Designing a minibinder against a Bacteroidota thioredoxin

The target is a thiol-disulfide isomerase, or thioredoxin, from Bacteroidota.

Target sequence: MKQLFFLSAVIFSSSLVACSNNAAEQNTTSTATEQTISTSENAAAAPSANTNATSLPAFAMQDVNGNPVSLESFKGKKVFVNLWASWCPPCRREMSSIEKLRNGVDSNKVAFVMLSLDDNFNKAKTFIKRQKLSLPLYYPAENLPALFNVQAIPTTFIFNEAGNLLQRVDGGDEYNSEAYRKLLQ

Starting binder sequence: GKPLPAFRYRKAEKDDSGLPREFEFYTFKEPGKLSGVVKIREYEDKFIVYIYNKNGELIKKKEVKNLEELRKLLDKNIGSPYAKVIVNIVKRLR

This is the structural model for those sequences.
Amino acid sequence: MKQLFFLSAVIFSSSLVACSNNAAEQNTTSTATEQTISTSENAAAAPSANTNATSLPAFAMQDVNGNPVSLESFKGKKVFVNLWASWCPPCRREMSSIEKLRNGVDSNKVAFVMLSLDDNFNKAKTFIKRQKLSLPLYYPAENLPALFNVQAIPTTFIFNEAGNLLQRVDGGDEYNSEAYRKLLQ
Amino acid sequence: GKPLPAFRYRKAEKDDSGLPREFEFYTFKEPGKLSGVVKIREYEDKFIVYIYNKNGELIKKKEVKNLEELRKLLDKNIGSPYAKVIVNIVKRLR
């Protein structure tokens, strides 16, 4: 009977917030794997109820050592995904606050994914080393999933342990705050 | 296409209303090659728009009254691909 909640409703008053839901993006390829031999049922496309049409995508990346890493392998933890590039001024401006946030949360419960959109991963690695930051860097190993085809950077996506989107943050922000620490608890 | 713009925004005043909000968009000729900056101050009934070249020189300042006029101004001064993106972001974050 109560609603709980409320954190997400914080942006409430000017428009009820709702993260945009249900973007069909999750359903468009319900039959992509059609190896489902048979077919025609949209078992997966059954109307996800929901509101939460947005989930942590299956997406191949590499780490700084070139090891393959699947983004979905982080399910079970909250996942903080930051899309950035080393040449992006507001991306660079927010990095120290992200590191401070990361240092203030439990690394066994929260994964940080600093996904570089540089045209060469070494540019991202060099920037982070030069700034003496210890954020976990990753680089795409395939085309970005639709959710990450953003119109501008930086953009941050925060997912819960089940892989459901908790929050999307467009543009640069200050992440070293009690609100973000509570969101990641 | 052109590289994605980068941006940030924040409320311009420390007080309560949250207005005016300020958006600051950075546009690029190629990755890492800044081509200009667009600052937009959003008030309740208007926008004040500042357009700077890559050297930080102000080349246009104009008041427009709605998103449609904002789009036309940006189309003319920075080109349609970026103008569309900027207006979409401002609209979505209002």

All structures and outcomes here are a structural model's predictions, plausible but untested by experiment.

Step 1. Q: Y9, on the binder's first strand, only grazes target D170. What does the swap Y9W do? A: Computed binding goes up, and this design becomes the template, the best so far and the base for further swaps. The binder shifts, and W9 forms a hydrogen bond to the backbone of D170. Tryptophan probably places a hydrogen-bond donor where tyrosine could not.

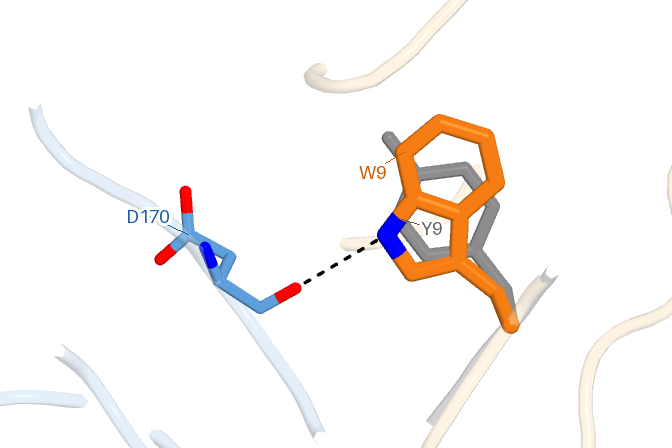
Close-up of Y9W, with the old side chain in gray, the new one in orange and target D170 in blue. Here and below, any dashes link polar atoms that lie close in one sampled model; the description keeps to bonds found in a majority of the models.

Step 2. Q: Binder A6, also on the first strand, rests against C88 and P90 of the target. How does A6S fare? A: It is predicted to bind worse, so A6 stays. In a shifted pose, serine keeps those neighbors and adds target I153. The likely cost is putting a polar hydroxyl in a snug, largely nonpolar spot.

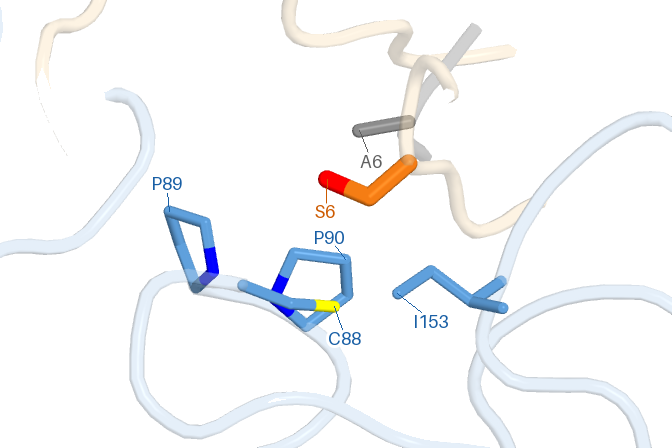
A6S beside target C88, P89, P90 and I153.

Step 3. Q: Binder R8, on the first strand, lies against target G172 and the similarly charged R93. On the binder's second helix, K84 brushes target E41, while R92 forms a salt bridge with target D170 near the target's positive R168. What follows from R8M, K84M and R92W together? A: The design comes out far behind in the prediction and is dropped. The model cannot place it reliably. Losing the salt bridge may outweigh any relief from charge repulsion, but no swap can be singled out.

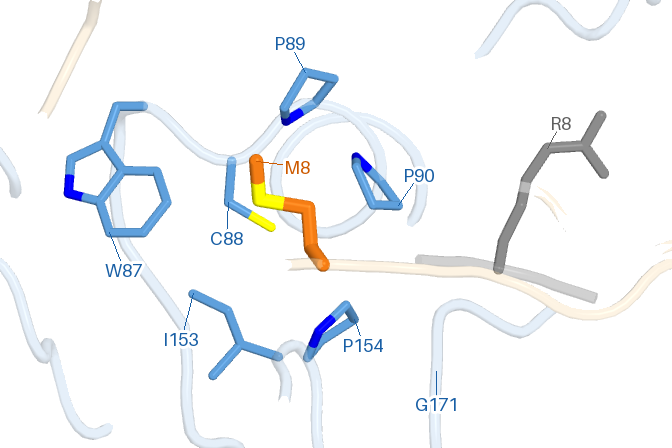
R8M with target W87, C88, P89, P90, I153, P154 and G171.

Step 4. Q: G1, at the binder's tip, skims target T36, and E24, on its second strand, skims target F6. Its third-strand L34 has no lasting partner on the target. What happens with G1Y, E24I and L34H? A: Computed binding goes down sharply, and the template stands. None of the new side chains holds a target contact. As the pose shifts, binder L4 gains packing against target A152, and binder R8 against target P90, but these changes do not explain the loss.

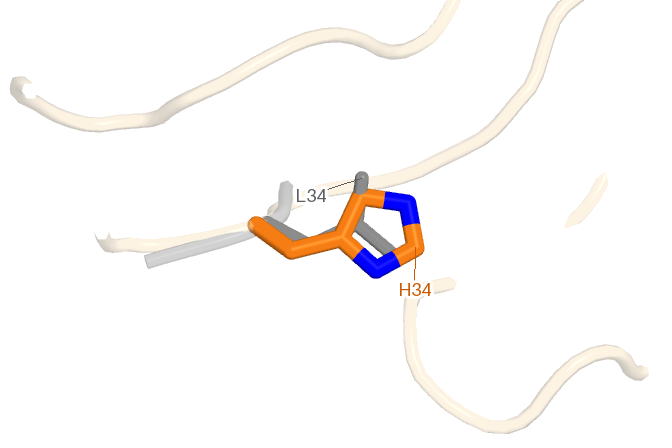
L34H, with no target residue near enough to be drawn.

Step 5. Q: Y26, on the binder's second strand, sits against target P89 and P90, while binder E24 and third-strand K39 lightly touch target F6. What do E24S, Y26A and K39M bring? A: By the model, this variant is much less likely to bind, and it is set aside. No dependable pose emerges. Aromatic rings pack well on prolines, so removing the tyrosine ring is a plausible cause, though the other swaps may contribute.

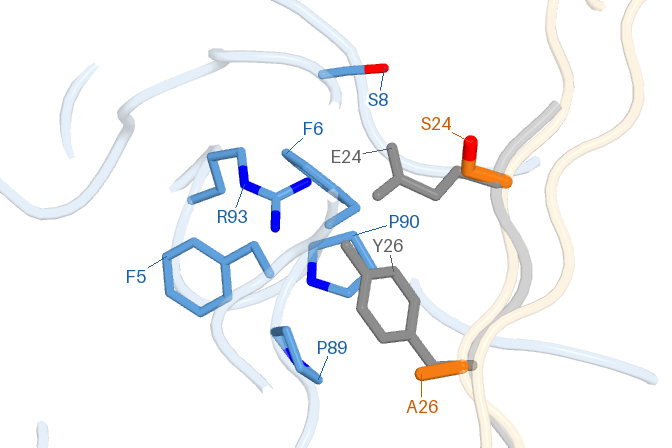
Y26A and E24S with target F5, F6, S8, P89, P90 and R93.

Step 6. Q: Binder E24 has only that faint contact with target F6. What does E24L do alone? A: It is predicted to bind far worse, so the glutamate stays. The binder shifts, and leucine finds no stable partner. So faint a contact hardly explains the loss; perhaps the negative charge matters. Replacing E24 may therefore have hurt in steps 4 and 5 too.

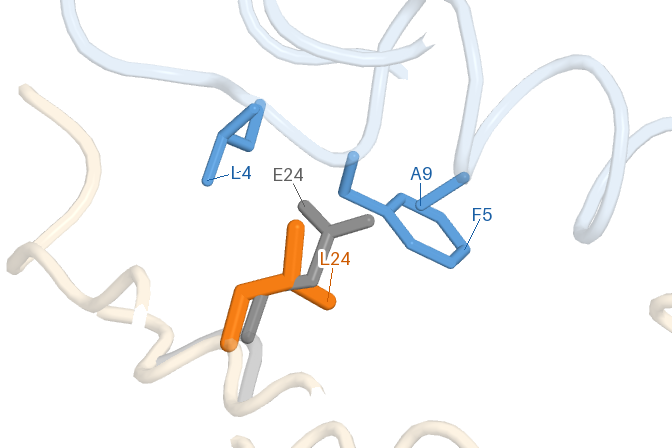
E24L with target L4, F5 and A9.

Step 7. Q: Along the binder's first strand, L4 touches target Q151, A6 touches target C88 and P90, and R8 touches target R93 and G172. Where do L4I, A6S and R8S lead? A: Computed binding is about level, and the template is kept. In a shifted pose, I4 makes a backbone hydrogen bond with target Q35 and lies against Q35, T36, Q151, A152 and I153. Binder S6 adds target I153, binder S8 keeps G172 but leaves R93, and binder W9 loses its bond to target D170. Since A6S alone was unfavorable, gains and losses may be cancelling.

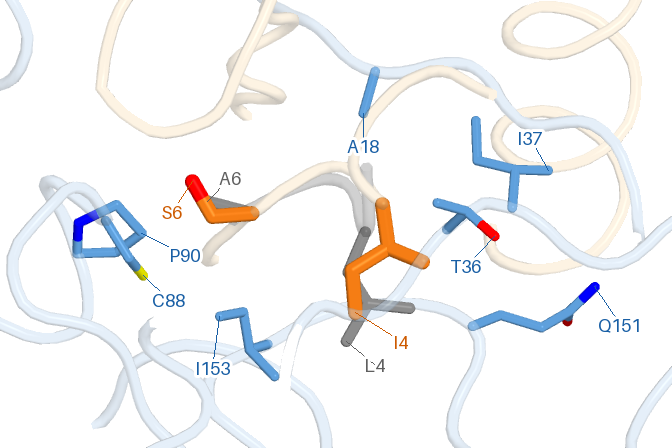
L4I and A6S with target A18, T36, I37, C88, P90, Q151 and I153.

Step 8. Q: Binder R8 adjoins target R93 and G172, and binder Y26 covers target P89 and P90. E22, on the binder's second strand, makes no consistent contact. How about R8I, E22R and Y26L? A: The prediction puts this design far behind, and it is discarded. Its position on the target is uncertain. As in step 5, the ring at binder position 26 is gone, a suggestive pattern that grouped swaps cannot prove.

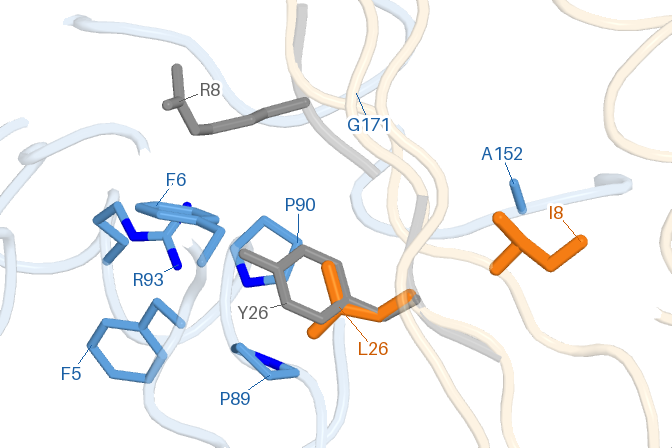
R8I and Y26L with target F5, F6, P89, P90, R93, A152 and G171.

Step 9. Q: On the binder's second strand, Y26 meets target P89 and P90, and F28 meets target W87. On its second helix, V85 meets target Q151. What comes of Y26W, F28L and V85S? A: Computed binding goes down steeply, so none is kept. The model gives no trustworthy arrangement. A bulkier ring at 26, a lost ring at 28 and a small polar group at 85 could each spoil the packing.

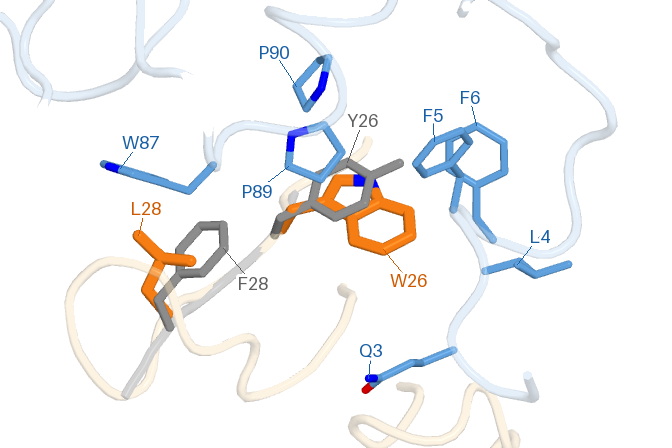
Y26W and F28L with target Q3, L4, F5, F6, W87, P89 and P90.

Step 10. Q: Binder L4 leans on target Q151. What is the effect of L4M? A: The variant comes out behind in the prediction, and leucine stays. The binder docks differently, with methionine against target A152 and I153. A branched side chain may support the template's arrangement better than a long, flexible one.

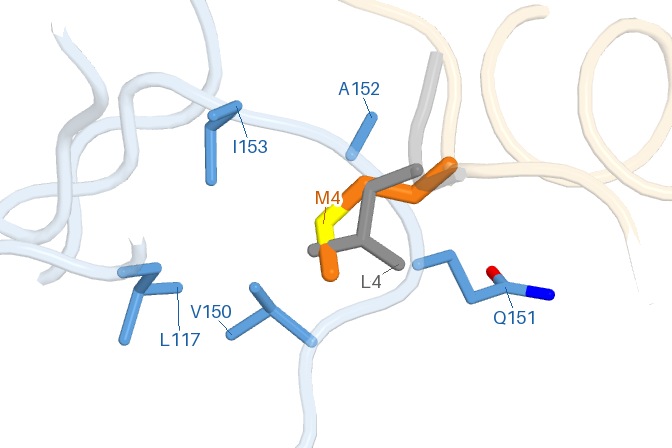
L4M with target L117, V150, Q151, A152 and I153.

Step 11. Q: N88, on the binder's second helix, just reaches target Q151. What does N88E change? A: The model makes binding much less likely, and the swap is dropped. The binder takes a different pose, in which glutamate has no regular partner. An added negative charge may be unwelcome here, but the contacts leave the reason open.

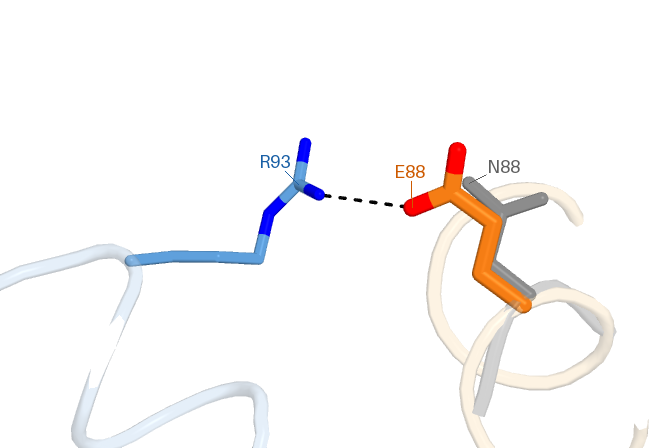
N88E with target R93.

Step 12. Q: P5, on the binder's first strand, rests on target A152 and pairs its backbone with target I153. Binder R8 lies by target R93 and G172, and binder K39 grazes target F6. What results from P5V, R8T and K39Q? A: This design is predicted to bind better and becomes the template. The pose shifts, with V5 keeping proline's contacts, T8 hydrogen-bonding to the backbone of G172, and Q39 settling against target I11. Binder K2 gains hydrogen bonds to target N149 and the V150 backbone, binder E24 gains a salt bridge to R93, and binder L4 leaves target Q151. Removing a positive charge beside R93 plausibly helps, and valine and threonine both suit strands, but the credit belongs to the set.

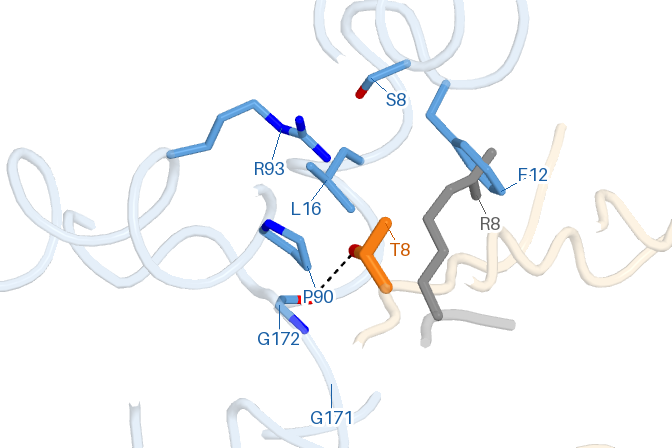
R8T with target S8, F12, L16, P90, R93, G171 and G172.

Step 13. Q: F7, on the binder's first strand, nestles against target A152, D170 and G171, with backbone hydrogen bonds to I153 and G172. Binder E22 brushes target I11, and binder F28 lies on target W87 and P89. What do F7L, E22L and F28K do? A: They come out far behind in the prediction and are not kept. In a different pose, binder L7 retains only A152 and I153, and L22 has no lasting contact. K28 still touches W87 and forms a salt bridge with target D119. That bridge apparently cannot make up for the lost aromatic packing and backbone pairing, though the swaps are not tested separately.

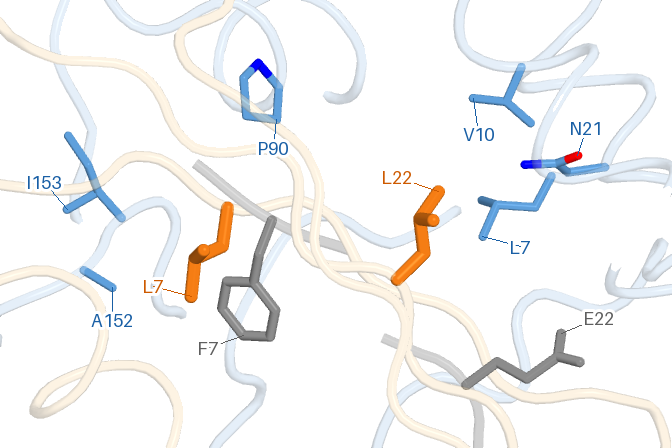
F7L and E22L with target L7, V10, N21, P90, A152 and I153.

Step 14. Q: R10, on the binder's first strand, touches and hydrogen-bonds to target S15. How does R10W compare? A: Predicted binding hardly moves, so the template remains. Tryptophan only skims target S15 and C19. As the pose shifts, binder K2 trades its bonds with target N149 and V150 for the backbones of target L117 and D118, and binder P3 meets L117. These exchanges may roughly balance.

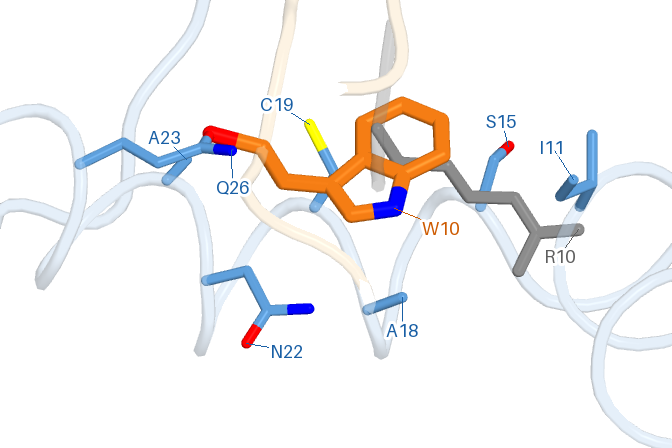
R10W with target I11, S15, A18, C19, N22, A23 and Q26.

Step 15. Q: In this template, binder L4 rests against target W87. What does L4I do by itself? A: The prediction is about even, and leucine is retained. The binder shifts, I4 pairs its backbone with target Q151, and binder P3 meets target L117, Q151 and I153. Binder K2 loses its bonds to target N149 and V150, and binder F28 leaves target P89. This end of the binder seems to have several comparable arrangements.

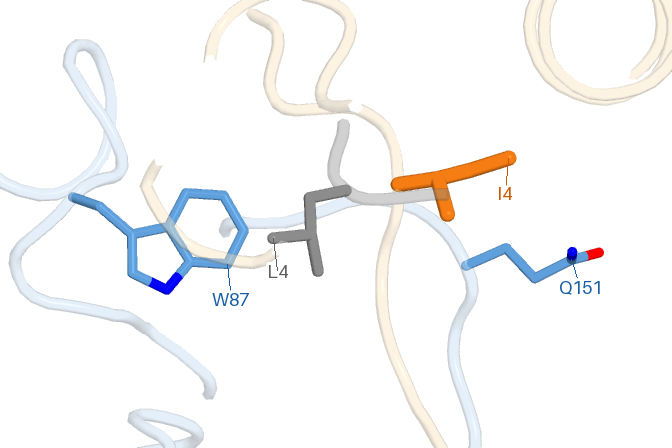
L4I with target W87 and Q151.

The best design overall is the template from step 12, carrying P5V, R8T, Y9W and K39Q. It is predicted to bind far better than the starting design, and the model is confident of its interface.

Final binder sequence: GKPLVAFTWRKAEKDDSGLPREFEFYTFKEPGKLSGVVQIREYEDKFIVYIYNKNGELIKKKEVKNLEELRKLLDKNIGSPYAKVIVNIVKRLR

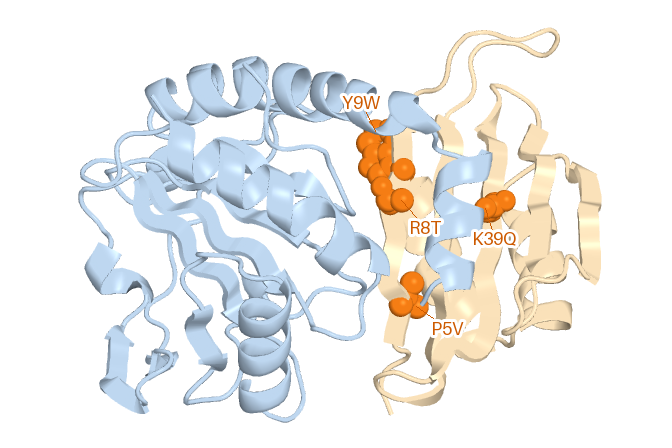
The whole final complex, with the target in pale blue, the binder in pale orange and the side chains that differ from the start as orange spheres.

What, then, does this target want? The predictions favor a binder strand whose backbone pairs with target I153 and G172 through positions 5 and 7. Along it, they favor small, nonpolar A6 against target C88 and P90, aromatic F7 against target A152, D170 and G171, and W9 bonding to the D170 backbone. Binder V5, a short, neutral T8 and Q39 are favored as a group.

On the second strand, the favored design keeps aromatic Y26 and F28 over target W87, P89 and P90, and acidic E24 opposite target R93. From the binder's second helix, V85 meets target Q151, while R92 and L93 meet target D170. The evidence for binder F7, Y26, F28, V85 and R92 comes only from contacts and combined swaps, and L93 is untested.

The model tolerates L4I and R10W without a clear gain. It disfavors L4M and A6S as single swaps, and strongly disfavors E24L, N88E and every tested combination that removes the ring at binder position 7, 26 or 28. Even a residue that scarcely touches the target can be costly to replace in these predictions.